Mutating a minibinder against a carboxypeptidase regulatory-like domain

The target is a carboxypeptidase regulatory-like domain-containing protein from Planctomycetaceae.

Target sequence: MMRSLIYLLPVLALGCGRAAVDPQARDVYPVAGTITYQGRPICDGVVRFHPVKEFDDGKPFILPRGVVDEEGNMIVSTYGTGDGAPAGEYRLSISWQGPLEGVDEDEEDLLPELIPRKYRNPETSGLYCVVSEIPENLIPPVELN

Starting minibinder, the initial lead: QESYLEILKREIIKAVSEKKPLRKLLAEQLDQYVDYLMKENFDEAIEVLELAIEKFEKEGMKKSAHRFKKLLEKVKEAKAQ

Computed backbone of the complex, before any changes:
């Protein structure tokens, strides 16, 4: 009885953990939050997650990125859409050129940044995030001014 | 299960199919992955770039396709050395 439990637990747990993990990828944890500028959702704004401490594990360095929807909700991705970010401390930078619906490649190149320059640099933004090994990391609402 | 390369290929297809001009963000992601793959395997970097170029051309994203064609030529030159 107990012997069967041991084999079942490793197989089930292993199938959930080890079999699903790419050895070249870091474990990622979901991140959610909202971002507004002067009360407006920064639709199609991009949030970049800059690690405070560099990862020292020899795996590819992929910068976690959030794309903000029309309601101001951020969808954070590292390897796949919405998968979140590796656990760690981050400085954030934010770029926003306004909503991109109906904008083609030529127009996008000409669009100015719409938020203060300080937010576009992780060293001056004053924006921080801690990602923990939990099912959902909820960032306090970010209101840019 | 799914390799890093397969994840990237799927993300390229998804990003192109959305038809939003998040071109700068996708380019940044591709640059990071291609730079890493060149250190380990030139052939994988070429495969990723050829997929991206094909998808951008099919969707009419000519500037994006051109940028990565130039990068592909650099990778092929580096491989030949």
């Amino acid at each position: 009885m107990m012997r069967s439990l041991i084999y079942l637990l490793p197989v089930l747990a292993l199938g959930c953990g080890r079999a699903a993990v790419d050895p070249q990828a870091r474990d990622v944890y979901p991140v959610a939050g909202t971002i507004t500028y002067q009360g407006r959702p920064i639709c199609d704004g991009v949030v970049r997650f800059h690690p405070v401490k560099e990862f020292d594990d020899g795996k590819p360095f992929i910068l976690p990125r959030g794309v903000v929807d029309e309601e101001g909700n951020m969808i954070v991705s590292t390897y796949g859409t919405g998968d979140g970010a590796p656990a760690g401390e981050y400085r954030l930078s934010i770029s926003w050129q306004g909503p991109l619906e109906g904008v083609d490649e030529d127009e996008e190149d000409l669009l100015p940044e719409l938020i203060p320059r300080k937010y576009r640099n992780p060293e001056t933004s004053g924006l921080y995030c801690v990602v923990s090994e939990i099912p959902e990391n909820l960032i306090p609402p970010v209101e840019l001014n | 299960q799914e390799s890093y390369l397969e994840i990237l290929k799927r993300e390229i297809i998804k990003a192109v199919s959305e038809k939003k001009p998040l071109r700068k963000l996708l380019a940044e992601q591709l640059d990071q992955y291609v730079d890493y793959l060149m250190k380990e395997n030139f052939d994988e970097a070429i495969e990723v770039l050829e997929l991206a170029i094909e998808k951008f051309e099919k969707e009419g994203m000519k500037k994006s396709a051109h940028r990565f064609k130039k990068l592909l030529e650099k990778v092929k030159e580096a491989k030949a050395q």

Every structure here is predicted, and every verdict on binding is computed from those structures rather than measured.

Design 1. The binder's Lys14, in helix 1, hydrogen-bonds to target Thr81, and its Glu28, in helix 2, forms a salt bridge with target Arg48. Does Lys14Ile + Glu28Gln strengthen or weaken the predicted complex?

Result: Weakens it. Ile14 has no lasting contact, Gln28 keeps a hydrogen bond to target Arg48 without the charge pairing, and the binder shifts. Either loss could be responsible.

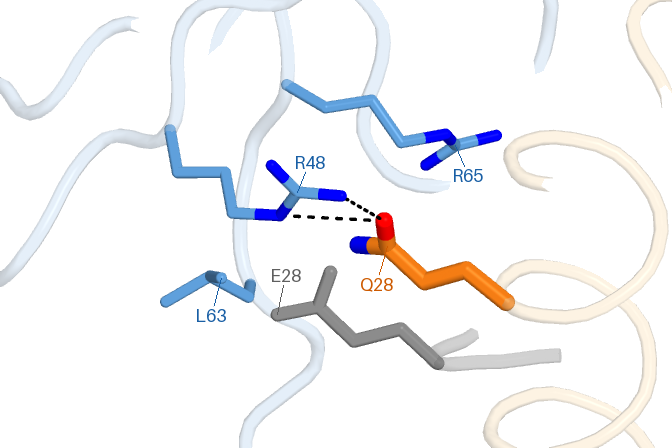
Glu28Gln near target Arg48, Leu63 and Arg65, with the old side chain gray, the new one orange and target residues blue. Throughout, dashed lines are the polar contacts of just the one model drawn; the text counts only contacts that most of the models share.

Design 2. The binder's Arg23, in helix 2, forms salt bridges with target Glu105 and Asp109, and its Lys63, in helix 4, with target Asp106 and Asp109. Is Arg23Asp + Lys63Arg predicted to bind more tightly than the current lead?

Result: No, less tightly. The binder takes a different pose, with Asp23 out of contact and Arg63 against target Glu108. This acidic patch probably repels aspartate, though the two mutations cannot be separated.

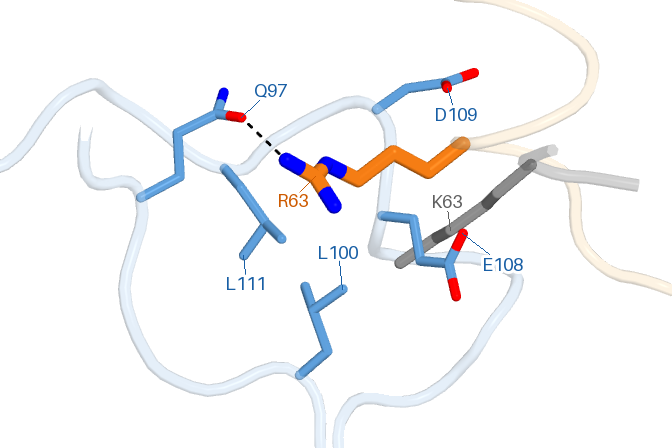
Lys63Arg near target Glu108 and Asp109, with the old binder laid onto the new pose.

Design 3. The binder's Glu11, in helix 1, rests on target Gly80 and hydrogen-bonds to Thr81, including its backbone. Rate Glu11Met for predicted binding: helps, hurts, or neutral?

Result: Hurts. Met11 lies against target Ile62 and Tyr79, the pose shifts, and binder Lys14 also loses target Thr81. Greasy contact apparently cannot replace the hydrogen bonds that position this helix.

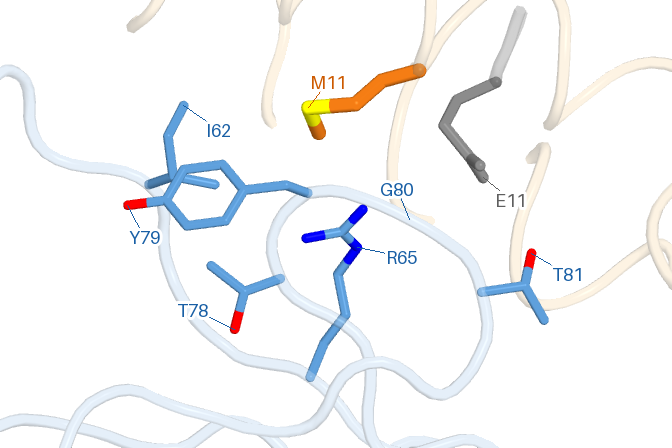
Glu11Met near target Ile62, Tyr79, Gly80 and Thr81.

Design 4. Ser3, in the binder's opening loop, only grazes target Asp22. Does Ser3Ala make a worse predicted binder than the current lead?

Result: Yes, it binds worse in the model. Ala3 grazes the same residue. Farther off, binder Lys14 loses target Thr81 while binder Leu22 gains target Asp44. The local contacts do not explain the decline.

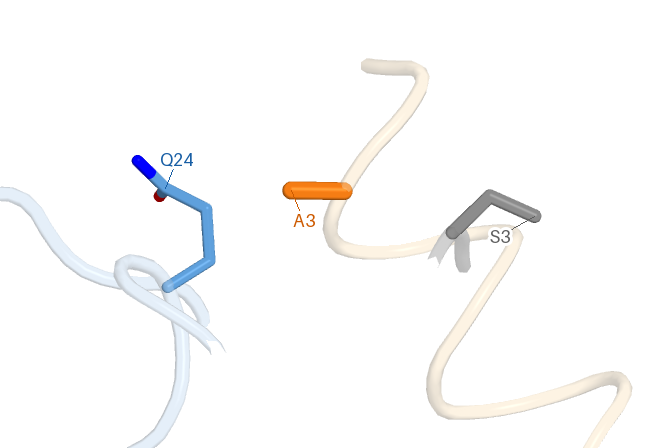
Ser3Ala near target Gln24, with the old binder laid onto the new pose.

Design 5. Glu59, in the binder's helix 3, has no lasting contact with the target. Does Glu59Lys weaken the modelled interaction?

Result: No, the modelled interaction tightens, and this design becomes the current lead. Lys59 makes no lasting contact either, so contacts offer no explanation. A more positive binder may suit the target's acidic patch at a distance.

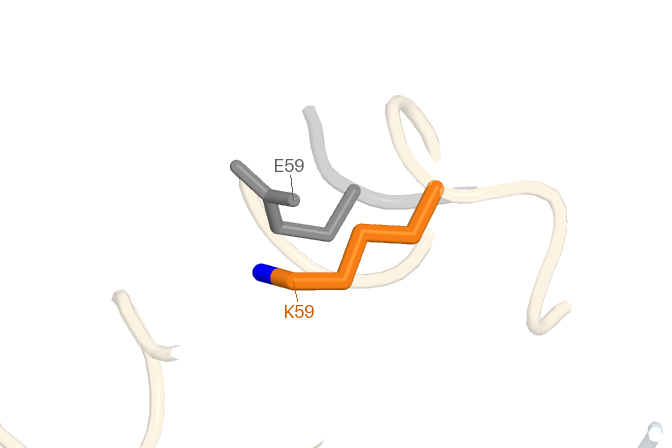
Glu59Lys, with the old binder laid onto the new pose and no target residue close enough to draw.

Design 6. The binder's Tyr36, in helix 2, lies against target Pro60. Would you expect Tyr36Pro to loosen the binder's hold?

Result: Yes, the predicted hold loosens. Pro36 still meets target Pro60, and some contacts appear elsewhere. Proline lacks both the aromatic surface and the backbone NH that a helix uses, and either may matter.

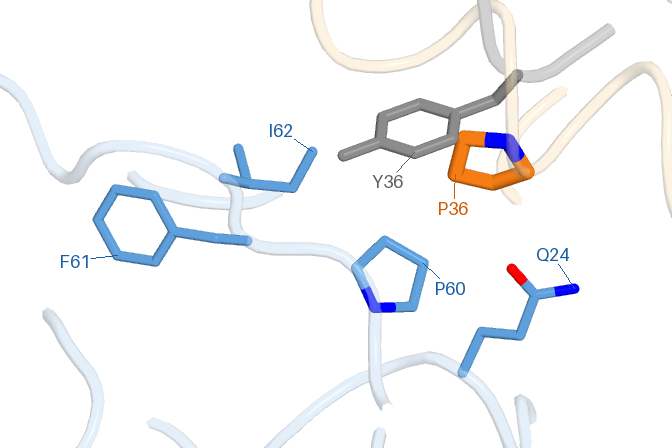
Tyr36Pro near target Gln24, Pro60, Phe61 and Ile62.

Design 7. The binder's Lys63 pairs with target Asp106 and Asp109, lies against Glu105 and hydrogen-bonds to it through the backbone. Does Lys63Met strengthen or weaken the predicted complex?

Result: Weakens it greatly. The binder can no longer be placed reliably, so no new contacts can be read. Methionine has similar reach but no charge, which suggests that the salt bridges matter.

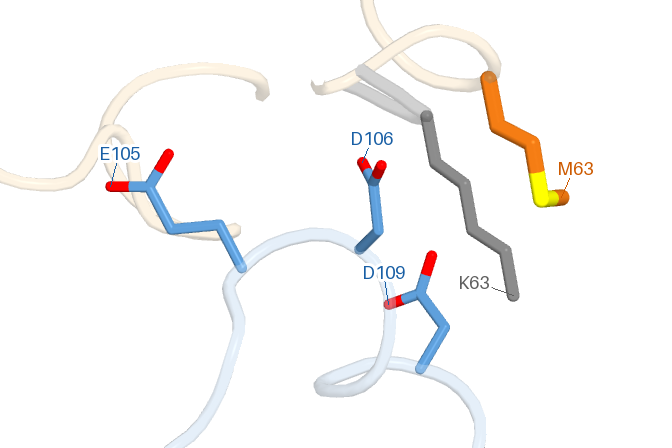
Lys63Met near target Glu105, Asp106 and Asp109.

Design 8. The binder's Tyr4, in helix 1, leans on target Tyr79 and makes a backbone hydrogen bond to target Asp22. Is Tyr4His predicted to bind more tightly than the current lead?

Result: No, less tightly. His4 adds a hydrogen bond to target Asp22 and touches Gln24 and Ala25, but leaves Tyr79. The larger ring's packing seems worth more than these new contacts.

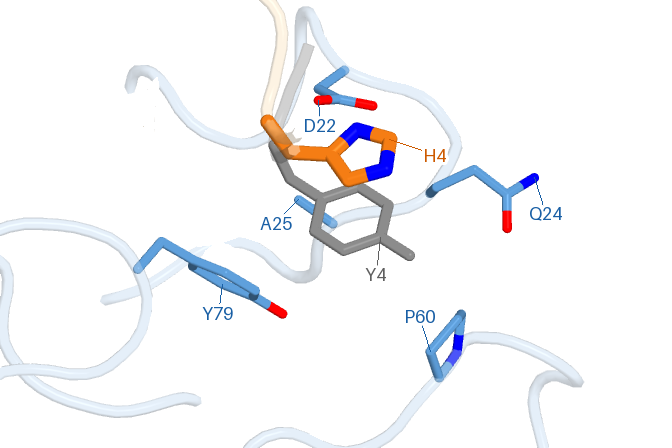
Tyr4His near target Asp22, Gln24, Ala25 and Tyr79.

Design 9. Met61, in the binder loop before helix 4, rests on target Glu105. Rate Met61Ile for predicted binding: helps, hurts, or neutral?

Result: Helps, and the current lead now carries Glu59Lys + Met61Ile. Ile61 only brushes target Glu105, and binder Arg23 and Lys63 each give up a contact with it. Binder Lys20 gains target Glu105 and the Asp104 backbone, while binder Pro21 reaches target Asp44. The shorter, branched side chain may let this region settle differently.

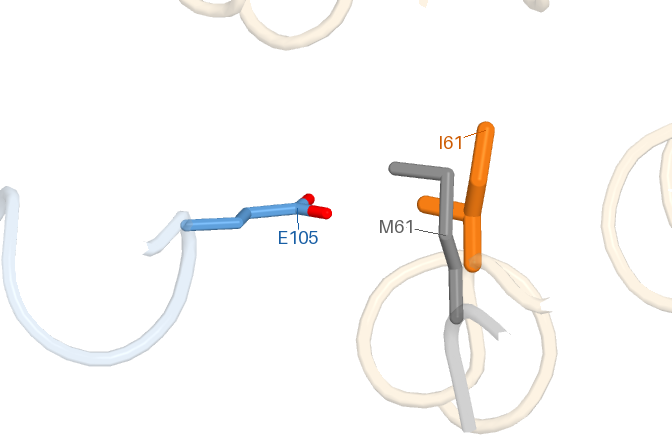
Met61Ile near target Glu105, with the old binder laid onto the new pose.

Design 10. In the current lead, binder Tyr4 lies against target Ile62 and Tyr79. Does Tyr4Pro make a worse predicted binder?

Result: Yes, it binds worse in the model. Pro4 touches target Asp22, Ala25 and Tyr79, but not Ile62. The pose shifts, and binder Glu11 and Lys14 lose contacts around target Gly80 and Thr81. As with histidine, a smaller ring seems unable to stand in for tyrosine.

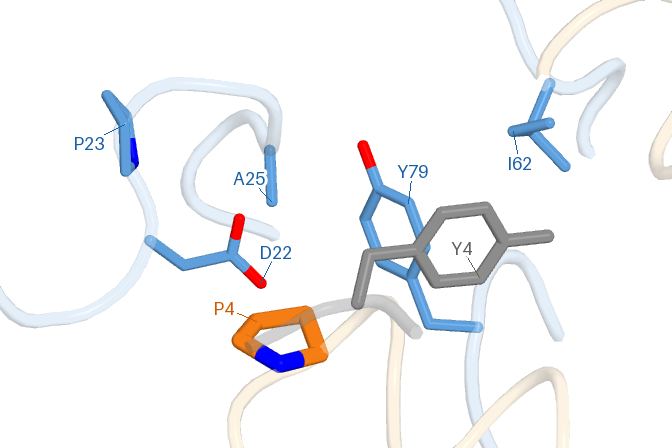
Tyr4Pro near target Asp22, Ala25, Ile62 and Tyr79.

Design 11. The binder's Leu5, in helix 1, has no lasting target contact, while its Lys63 now pairs with target Asp109. Does Leu5Ile + Lys63Arg weaken the modelled interaction?

Result: Yes, it weakens the modelled interaction greatly. Ile5 stays out of contact and Arg63 keeps the salt bridge, but the pose shifts and binder Lys20 loses the backbone of target Val103 and Asp104. Keeping the charge is not enough here, though either mutation could be at fault.

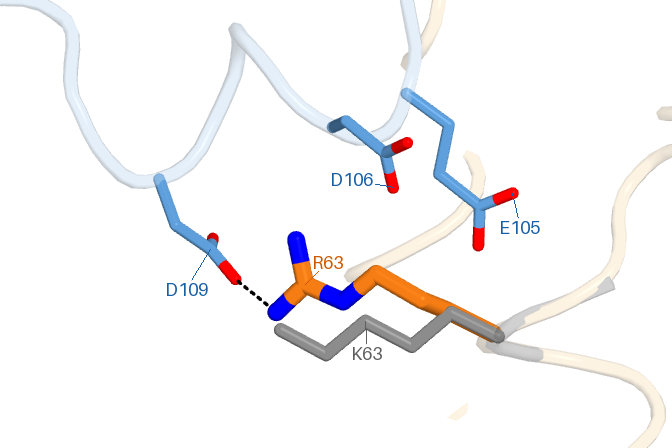
Lys63Arg near target Glu105, Asp106 and Asp109, with the old binder laid onto the new pose.

Design 12. The binder's Ser3 grazes target Asp22, and its Lys24, in helix 2, has no lasting contact. Would you expect Ser3Glu + Lys24Arg to loosen the binder's hold?

Result: Yes, the predicted hold loosens greatly, and the binder's placement becomes uncertain. Glu3 might repel target Asp22, but neither mutation is tested alone.

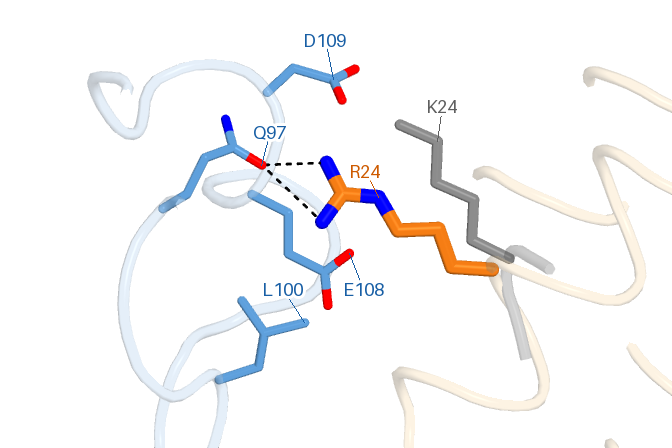
Lys24Arg near target Gln97, Leu100, Glu108 and Asp109.

Design 13. The binder's Lys63 forms a salt bridge with target Asp109. Does Lys63Ile strengthen or weaken the predicted complex?

Result: Weakens it. Ile63 lies against target Glu105 and Asp106 but cannot pair with an acid. Together with the methionine result, this points to a need for positive charge, while the designs with arginine leave open whether it must be lysine.

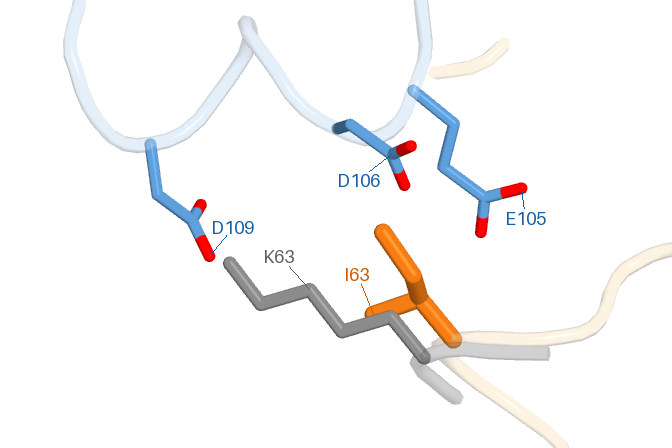
Lys63Ile near target Glu105, Asp106 and Asp109.

Design 14. The binder's Leu5 has no steady partner on the target. Is Leu5Tyr predicted to bind more tightly than the current lead?

Result: No, far less tightly. Tyr5 only skims target Asp22, which does not explain so large a drop. Both designs that replace Leu5 fall sharply, so leucine may support the binder's own fold.

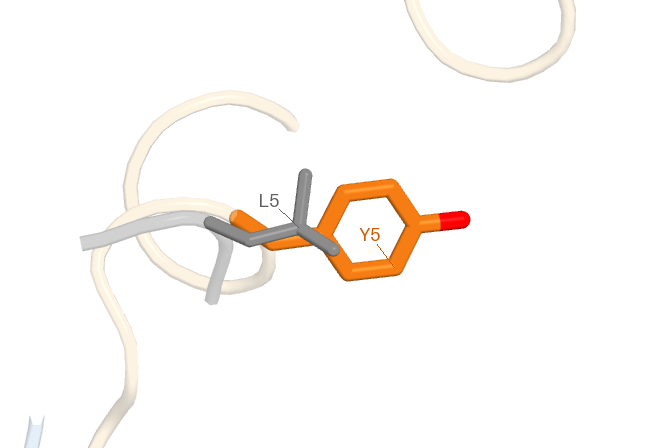
Leu5Tyr, with no target residue close enough to draw.

Design 15. Glu6, in the binder's helix 1, has no lasting target contact. Rate Glu6Gln for predicted binding: helps, hurts, or neutral?

Result: Hurts. Gln6 also stays out of contact, yet the pose shifts. Binder Tyr4 gains target Asp22 and Gln24, while binder Glu11 and Lys14 lose hydrogen bonds to target Thr81. Those losses may account for the decline, but the cause of the shift is unclear.

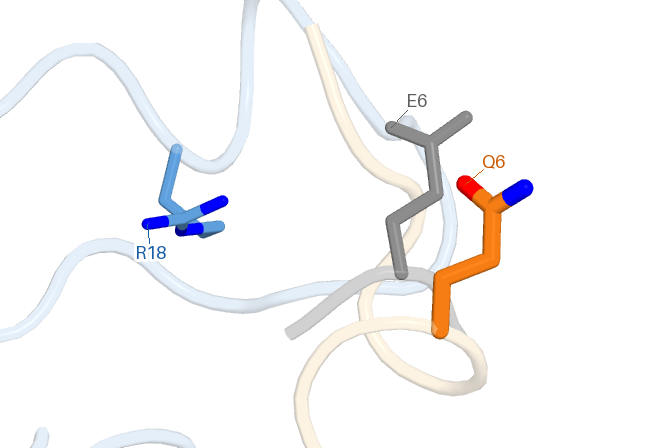
Glu6Gln near target Arg18.

Design 16. The binder's Ser3 grazes target Asp22. Its Lys20, at the start of helix 2, lies along target Val103 to Glu105, hydrogen-bonding to the backbone and forming a salt bridge with Asp104. Does Ser3Thr + Lys20Tyr make a worse predicted binder than the current lead?

Result: No, it binds better in the model, and both mutations join the current lead. Thr3 still only grazes target Asp22. Tyr20 lies against target Glu105 and Glu108 and hydrogen-bonds to Glu108, while binder Lys19 gains target Asp44. A ring tipped with a hydroxyl plausibly suits these glutamates, offering both packing and a donor, but the credit belongs to the pair of mutations.

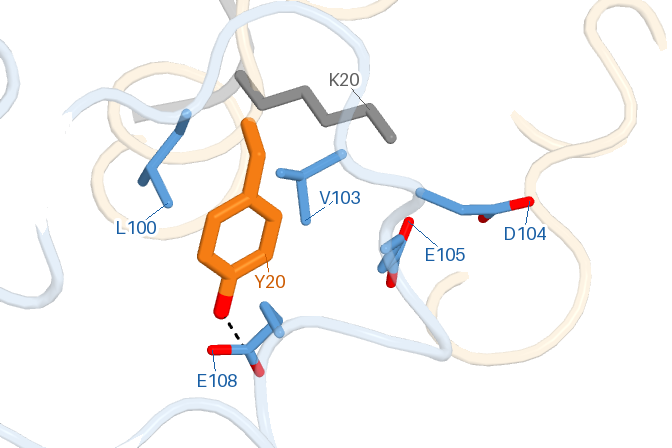
Lys20Tyr near target Val103, Asp104, Glu105 and Glu108.

Design 17. The binder's Tyr20 contacts target Glu105 and Glu108. Its Gln29, in helix 2, hydrogen-bonds to target Arg65 and to the backbone of Thr78 and Tyr79. Does Tyr20Met + Gln29Arg weaken the modelled interaction?

Result: Yes, it weakens the modelled interaction. Met20 touches target Leu100, Val103 and Glu108 without a hydrogen bond. Arg29 rests on target Ile62, abandoning glutamine's hydrogen bonds and bringing positive charge near target Arg65. Either change could be costly.

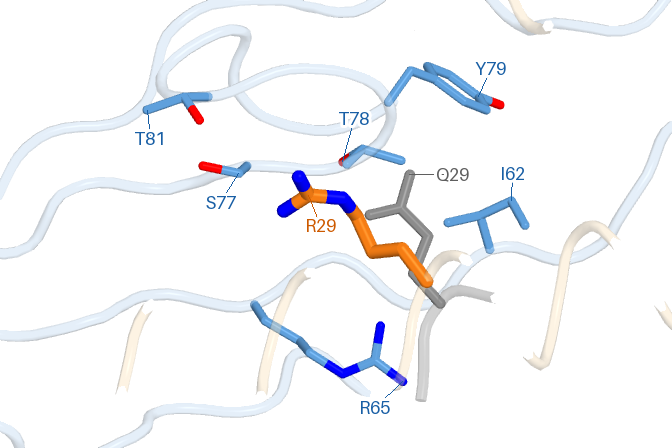
Gln29Arg near target Ile62, Arg65, Thr78 and Tyr79.

The best overall is design 16, carrying Ser3Thr + Lys20Tyr + Glu59Lys + Met61Ile. It is predicted to bind far better than the starting minibinder, with a confidently modelled interface.

Final sequence: QETYLEILKREIIKAVSEKYPLRKLLAEQLDQYVDYLMKENFDEAIEVLELAIEKFEKKGIKKSAHRFKKLLEKVKEAKAQ

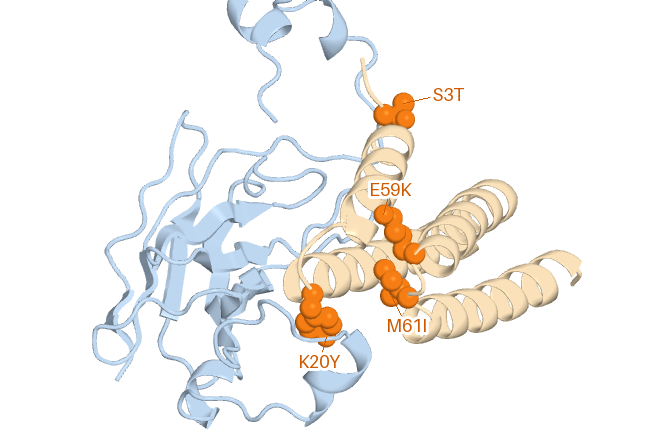
The whole final complex, with the target pale blue, the binder pale orange and side chains that differ from the start as orange spheres.

On the binder's helix 1, the predictions favor a large aromatic residue at position 4 against target Ile62 and Tyr79, and glutamate at 11 bonding to target Thr81, with binder Lys14 alongside. At the target's acidic stretch from Glu105 to Asp109, they favor lysine at binder position 63 and, tested only alongside Thr3, tyrosine at 20.

Along helix 2, they favor keeping binder Glu28 opposite target Arg48 and binder Gln29 beside target Arg65, although both are changed only in paired mutations, and binder Tyr36 on target Pro60. Binder Leu22 and Leu25 supply hydrophobic contact with target Val67 and Val46 but remain untested. At or beyond the edge of the interface, the predictions favor binder Lys59 and Ile61 and retaining Leu5 and Glu6. They disfavor proline at binder positions 4 and 36, hydrophobic replacements for Glu11 or Lys63 and, less certainly, new acidic side chains facing the target's own acids.